# Recognition of a CGNR zinc finger protein by a nanobody

The target was the zinc finger CGNR domain-containing protein from Amycolatopsis.

Target sequence: MTWEKDRPAAAEFHRVPAPLVPVFDFVNTLDARSFGGRSTSDDLADWLGEHTEDEAALAVRLRTALRQLTEANRDGTTKNPAGFAALAAELPLEARVRGLAPVDGGCRGRLEELLASVVIATADGSWARMKTCGAPDCQWVFYDHSKPRNARWCSTAGCGNRMKTRAYRARG

Starting nanobody, numbered sequentially rather than by an antibody scheme: QLQLVESGGGLVQAGGSMRLSCAASRNIFGFSTGWHRQAPGKQRELVAKINSGSTYYADSVKGRFTISRDNTKNTVYLQMNSLKVEDTAVYYCAAFRISGPKIYWGQGTQVTVSS

Folding the sequences together gives this model.
Amino acid sequence: MTWEKDRPAAAEFHRVPAPLVPVFDFVNTLDARSFGGRSTSDDLADWLGEHTEDEAALAVRLRTALRQLTEANRDGTTKNPAGFAALAAELPLEARVRGLAPVDGGCRGRLEELLASVVIATADGSWARMKTCGAPDCQWVFYDHSKPRNARWCSTAGCGNRMKTRAYRARG
Amino acid sequence: QLQLVESGGGLVQAGGSMRLSCAASRNIFGFSTGWHRQAPGKQRELVAKINSGSTYYADSVKGRFTISRDNTKNTVYLQMNSLKVEDTAVYYCAAFRISGPKIYWGQGTQVTVSS
Repeated sequence: MTWEKDRPAAAEFHRVPAPLVPVFDFVNTLDARSFGGRSTSDDLADWLGEHTEDEAALAVRLRTALRQLTEANRDGTTKNPAGFAALAAELPLEARVRGLAPVDGGCRGRLEELLASVVIATADGSWARMKTCGAPDCQWVFYDHSKPRNARWCSTAGCGNRMKTRAYRARG
Repeated sequence: QLQLVESGGGLVQAGGSMRLSCAASRNIFGFSTGWHRQAPGKQRELVAKINSGSTYYADSVKGRFTISRDNTKNTVYLQMNSLKVEDTAVYYCAAFRISGPKIYWGQGTQVTVSS
């Protein structure tokens, strides 16, 4: 038995609502965290598995657009990513009684499912809690559990304190 | 690419203890991680798994093995106590992203428990 059969239980690891876990994982395939001796990485190709070059390009466009939205969520703005309408036209969805379904199979269908999850999460208000960490050397996408919905850091004890310490030392 | 390198295996007497380590080539925040083992002539089996919300242990190791993870060192540990001859196997570190198809495997480390 492989742990792949236990993937739903692993979703709670990140404290992200279950419908948003695939989106959380997808946007964080770009890992820009460089603090504490970390190296940046990009696991998108591994996340996609078998895919065409067109699908890879589409995935990069989607990830970029979603990360622009999570930055906007952090900053409390409503700026839409440039070219989002053209991107969405390449990721068609079917309305169903119980939500939105992908039109395509395979890799493209998985990208369509991500967009569906974002659309539904926007409608129920939970998408606004998906945010990019405000630390320039982090930029990890996280889910804001705070009651006032105003978190700017993926961890107050981590990046929050680290940014305060950096600002203090820069004055010296 | 995430690379995993196991260490800490070797020969140990039954009843003894051993700690395995799995060093990741970069941060593993966002990965589910764990240990599998493969005894001679048997299928590879999940031994223990850890994420931030839970741990899992195979019934054969519950109470004897403890998995832990240090995200600052990008390292996963398996503490093995009260070792039995049937724990003899090659132990593999593994990691995966929740929604992606790829599983990253280490090269394995031999654990041999002598009676």

All structures and effects on binding described here were computational predictions, not measurements.

## CDR3 and CDR1

The first step combined F96W and S99E in the nanobody's CDR3. F96 lay against target W3, while S99 nestled by target P22 and hydrogen-bonded to D25, W47 and, through its backbone, R110. The pair was predicted to weaken binding, so the starting design remained the baseline. No reliable pose emerged. Glutamate may have been repelled by target D25, although the bulkier tryptophan could also have contributed.

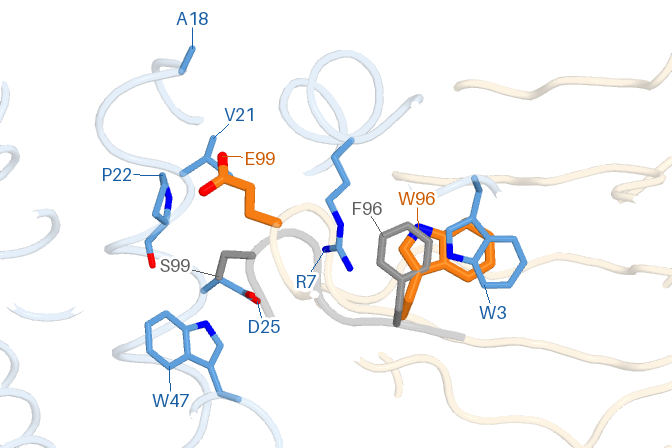
S99E and F96W overlaid on the baseline pose near target W3, D25 and W47, with old side chains gray, new ones orange and target residues blue. The close-ups each come from a single predicted structure, whose polar contacts are dashed; a bond that most other predictions lack is treated as absent in the text.

Next came R26D and G30Q in CDR1. R26 formed a salt bridge with target D43 and a hydrogen bond with S41, whereas G30 only grazed target F13, H14, D25 and W140. The predicted effect was negative, and the pair was dropped. The binding geometry was uncertain, but reversing the charge opposite target D43 was a plausible cause.

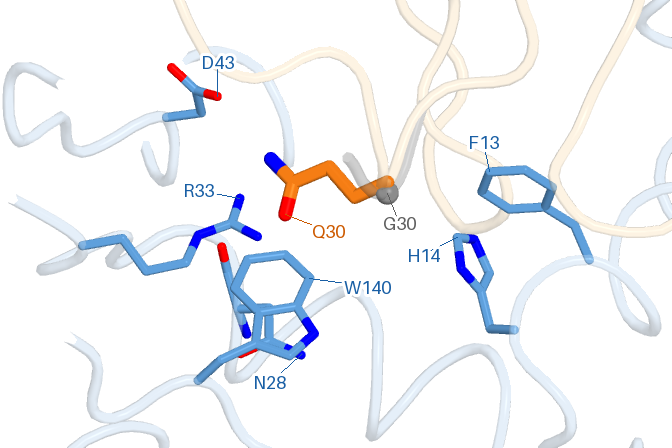
G30Q overlaid on the baseline pose near target N28, R33 and W140.

P101Y replaced a CDR3 proline that rested on target W47. This mutation was expected to reduce affinity and was not kept. The variant could not be placed with confidence; perhaps the compact proline ring both fitted the tryptophan and held the loop in shape.

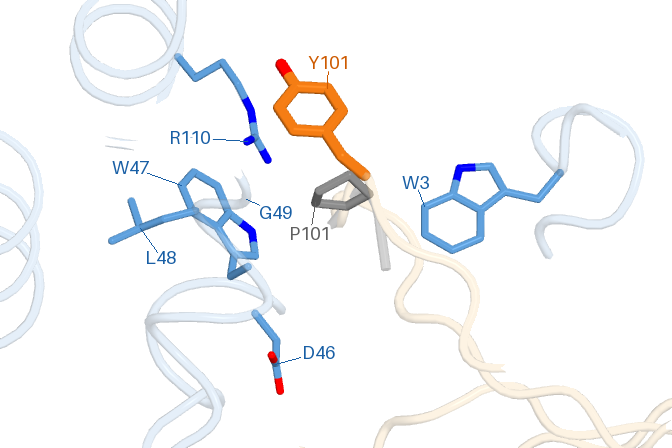
P101Y beside target D46, W47 and G49.

G34M and G100Q added side chains at two glycines. G34 in CDR1 brushed target W3, and G100 in CDR3 lightly touched target D25, W47 and R110. The modelled interaction got weaker, and both glycines stayed. No dependable contacts could be assigned, though crowding or backbone strain at either site was possible.

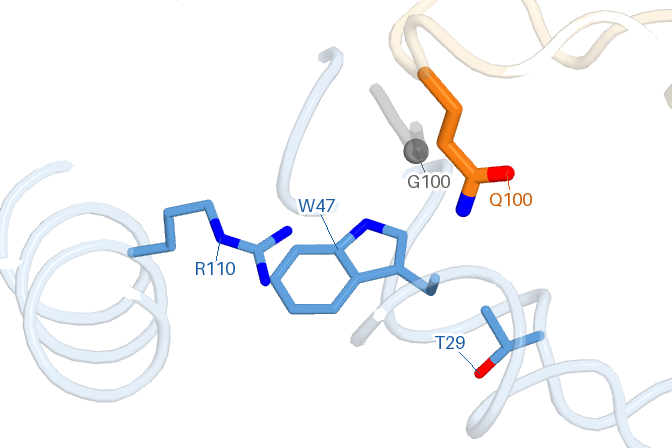
G100Q near target T29, W47 and R110.

R97E reversed the charge of a CDR3 arginine that formed salt bridges with target D25 and D43, leaned on T29 and hydrogen-bonded to the N28 backbone. The variant was expected to be a weaker binder and was set aside. Its pose was unresolved, but a carboxylate was probably a poor match for two aspartates.

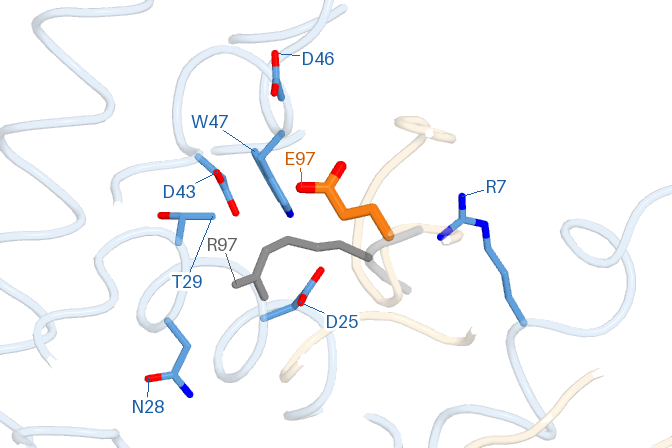
R97E superimposed on the baseline pose among target D25, T29 and D43.

## CDR2 and target F13

S52T added a methyl group to a CDR2 serine that lay against target F13. Even this small mutation was predicted to weaken binding, and serine was retained. With no trustworthy pose, the contacts offered no explanation.

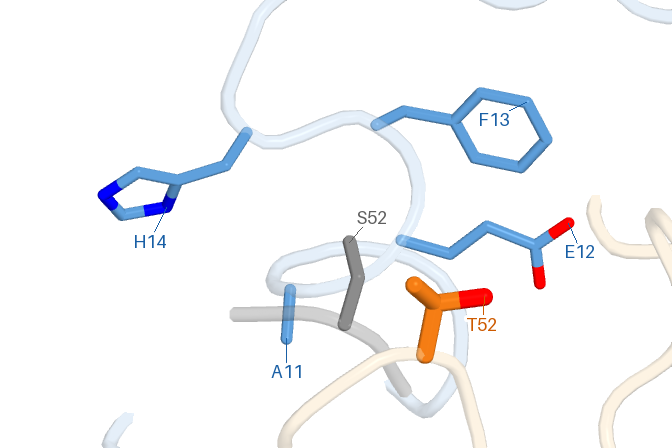
S52T beside target E12, F13 and H14.

S52K was then paired with R97Q, altering both the serine at target F13 and the arginine bridging target D25 and D43. The predicted effect was negative, leaving the baseline unchanged. The complex was poorly defined. Glutamine may have given up the salt bridges without compensation, or lysine may have fitted badly.

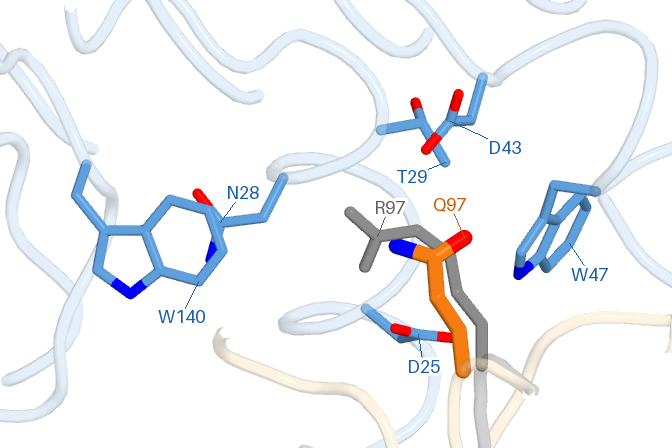
R97Q overlaid on the baseline pose near target D25, D43 and W47.

G30S and N51F changed the CDR1 glycine skimming target H14 and W140, along with a CDR2 asparagine resting on target F13. Together they were expected to reduce affinity, and neither was adopted. No convincing pose supported an aromatic pairing with target F13, and the two effects could not be separated.

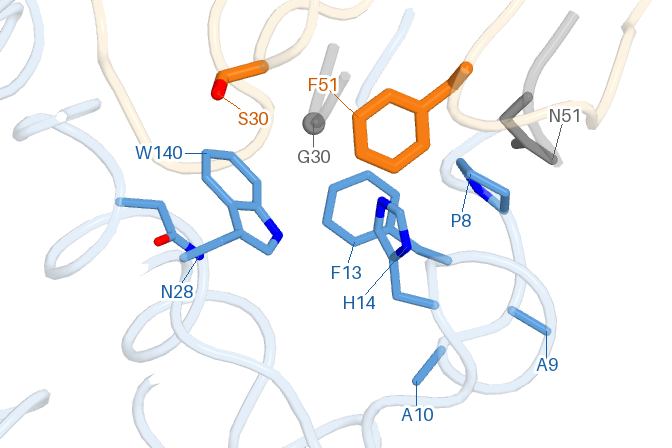
N51F and G30S with target A10, F13, H14 and W140.

N51M alone put a flexible hydrophobic chain in place of the same asparagine at target F13. The modelled interaction again got weaker, and the mutation was discarded. Although the geometry was uncertain, this and the preceding step suggested that large nonpolar groups did not suit position 51.

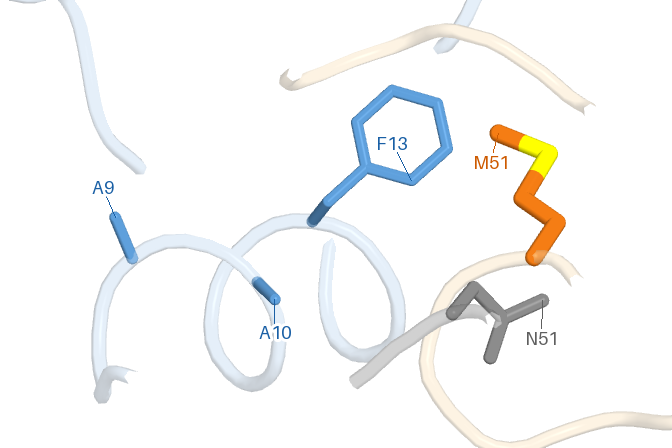
N51M near target A9, A10 and F13.

## CDR3 around target D43 and W47

R97Y exchanged the arginine that bridged target D25 and D43 for a neutral aromatic residue. It was predicted to strengthen binding greatly and became the baseline. In a shifted pose, Y97 lay against target D25, D43 and W47 and hydrogen-bonded to D43, while binder S99 lost its packing against target D25. A positive charge was evidently dispensable here. The likely advantage was a broad ring that reached the tryptophan while keeping a polar link, a combination unavailable to glutamate or glutamine.

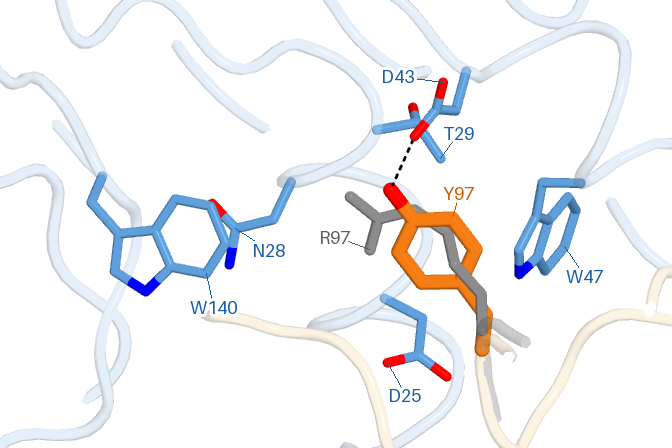
R97Y among target D25, D43 and W47.

On this background, G100P and I103T replaced a glycine that grazed target W47 and R110 and an isoleucine with no persistent target contact. The predicted effect was strongly negative, and the pair was rejected. No credible pose was found. Both variants that replaced G100 had fared poorly, hinting that the loop needed glycine's backbone freedom, though neither tested that position alone.

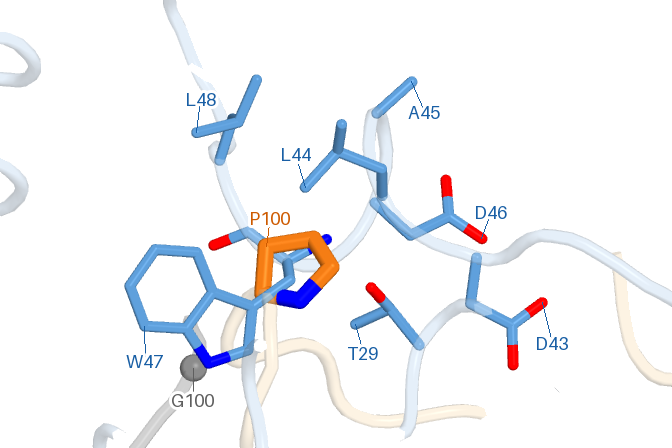
G100P superimposed on the baseline pose near target D43, D46 and W47.

## CDR1 at target R33 and W140, and nearby CDR2

F29L was combined with I103V. F29 lay against target R33 and W140 and made a backbone hydrogen bond to R33, while binder I103 had no lasting partner on the target. The pair was expected to enhance affinity and was carried forward. L29 kept both packing contacts without the hydrogen bond, V103 remained unengaged, and binder S54 gained contact with target F13. Leucine may have fitted more easily, or valine may have acted indirectly; the contacts did not settle which.

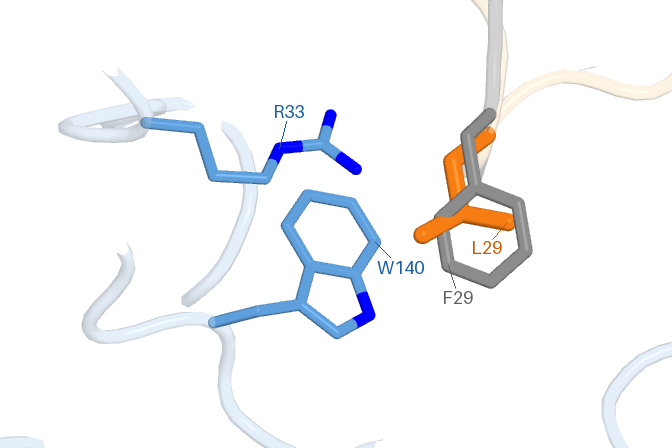
F29L against target R33 and W140.

G30Q returned, now alongside N51D. G30 made only glancing contact with target H14, D25 and W140, and binder N51 still rested on target F13. The modelled interaction got stronger, and both mutations entered the baseline. Q30 hydrogen-bonded to target D31 and R33 and lay against W140, while binder N27 gained a hydrogen bond to target D31 and packing against R38. D51 had no stable contact, and binder S54 also left target F13.

The glutamine amide, able both to donate and to accept hydrogen bonds, plausibly suited the neighbouring acidic and basic groups, but its contribution was not isolated. The earlier result with G30Q may have reflected R26D or the different background.

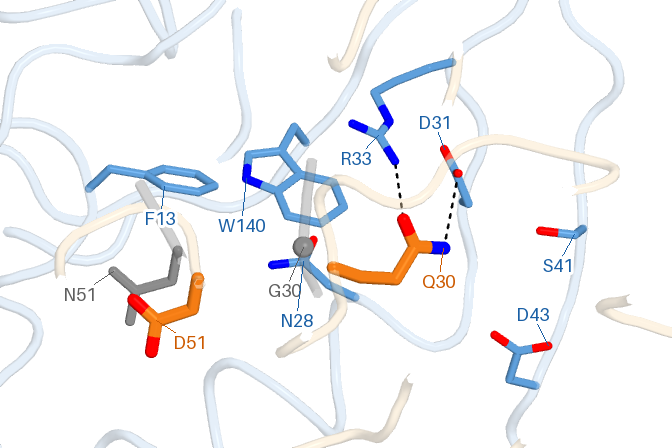
G30Q and N51D with target F13, D31, R33 and W140.

S52G removed a side chain that by then only brushed target H14. Predicted binding was essentially unchanged, so the baseline kept serine. The pose shifted, leaving G52 in faint contact with target E12, F13 and R15, which suggested that this position was now peripheral.

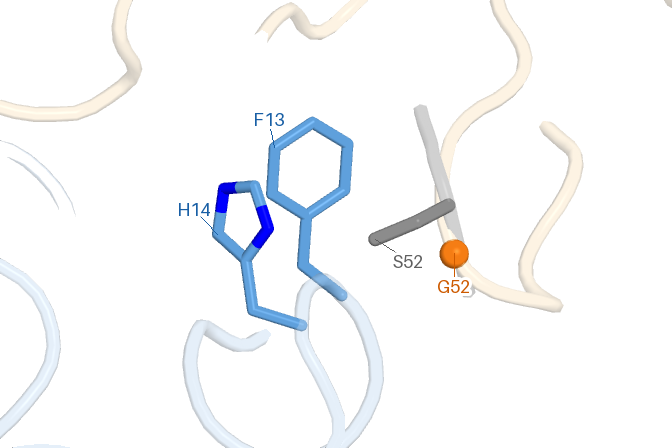
S52G near target F13 and H14.

S32A removed the hydroxyl from a CDR1 serine that had no consistent target contact. The predicted effect was neutral, and the mutation was not taken up. Although the pose moved, alanine was equally unengaged, so there was probably little to gain or lose.

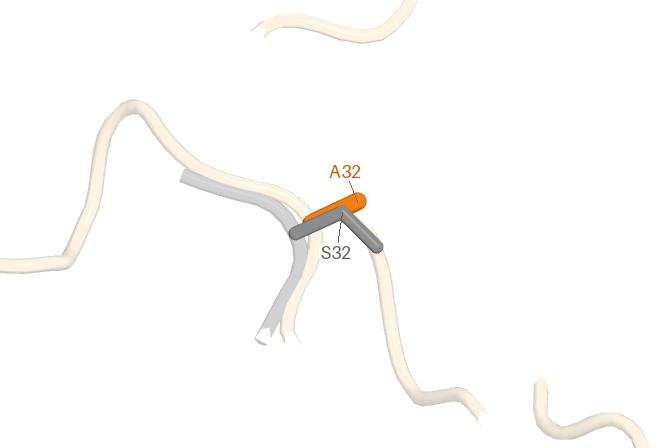
S32A, with no target residue close enough to be drawn.

N27T and Q30M altered two CDR1 amides. N27 hydrogen-bonded to target D31 and lay against R33 and R38, while Q30 bonded to target D31 and R33 and touched W140. The variant was expected to be a much weaker binder and was discarded. Its pose was indeterminate. Methionine could not reproduce the amide's hydrogen bonds and threonine had less reach, so disruption of this polar network was the likely cause.

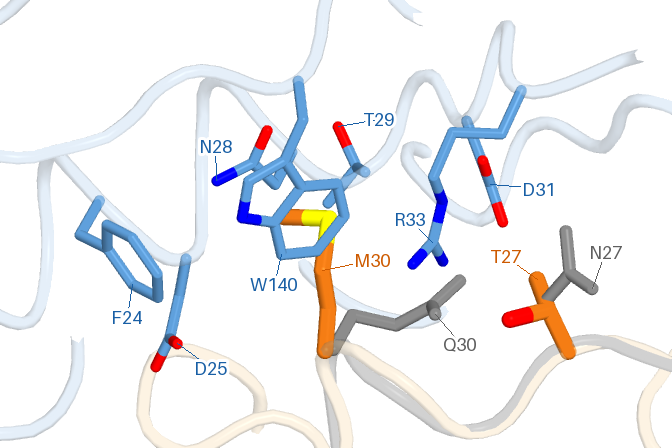
Q30M and N27T overlaid on the baseline pose near target D31, R33 and W140.

R26Q and I50Q replaced the arginine engaging target S41 and D43 and a CDR2 isoleucine with no sustained target contact. They were predicted to weaken binding sharply, and the baseline stood. No reliable complex emerged. Loss of the salt bridge would fit the earlier result with R26D, although a polar residue at position 50 might also have disturbed the nanobody's own packing.

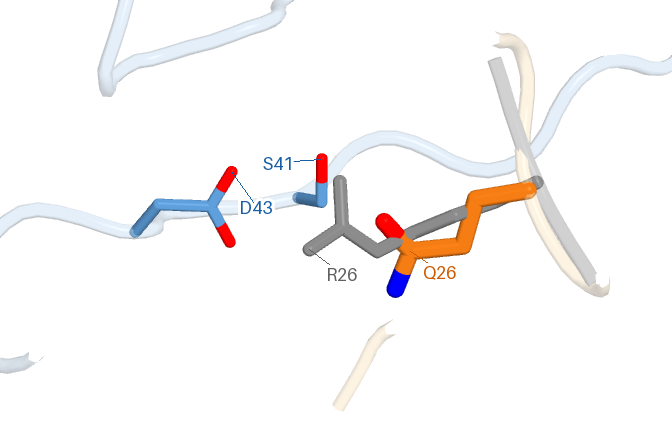
R26Q superimposed on the baseline pose beside target S41 and D43.

## The interface as a whole

The best design carried F29L, G30Q, N51D, R97Y and I103V. It was expected to be a far stronger binder than the starting nanobody, and its interface was modelled with confidence.

Final sequence: QLQLVESGGGLVQAGGSMRLSCAASRNILQFSTGWHRQAPGKQRELVAKIDSGSTYYADSVKGRFTISRDNTKNTVYLQMNSLKVEDTAVYYCAAFYISGPKVYWGQGTQVTVSS

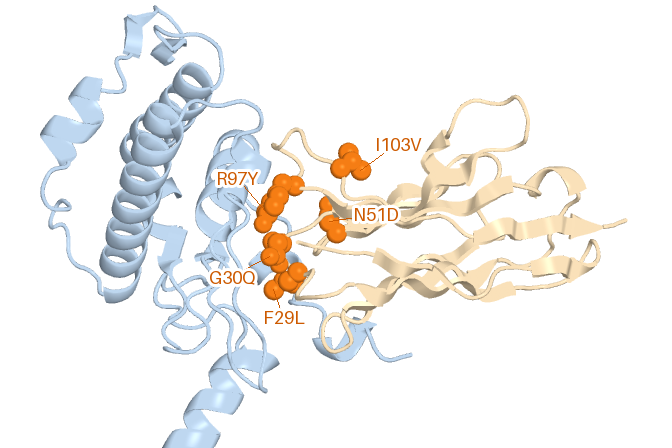
The whole final complex, with the target pale blue, the binder pale orange and side chains that differ from the start as orange spheres.

The predictions favored an interface carried by CDR1 and CDR3, without the initial packing on target W3 and F13. In CDR1, they favored a positive R26 opposite target D43, amides at 27 and 30 for hydrogen bonding around target D31 and R33, and a hydrophobic residue at 29 against target R33 and W140.

In CDR3, the clearest preference was for tyrosine at 97, joining ring contact with target W47 to a hydrogen bond with D43. Around it, the favored design kept hydrophobic I98 on target V21, small polar S99 bonded to target D25, W47 and R110, a flexible G100, and P101 on target W47. Binder K102 and Y104 engaged target D46, though they, like I98, were never varied.

The predictions argued against acidic residues at binder positions 26, 97 and 99, which faced target aspartates, and against large nonpolar groups at 51, replacement of G100 or P101, and loss of the CDR1 amides. Several of these cautions rested on paired mutations and were less certain than the preference for Y97.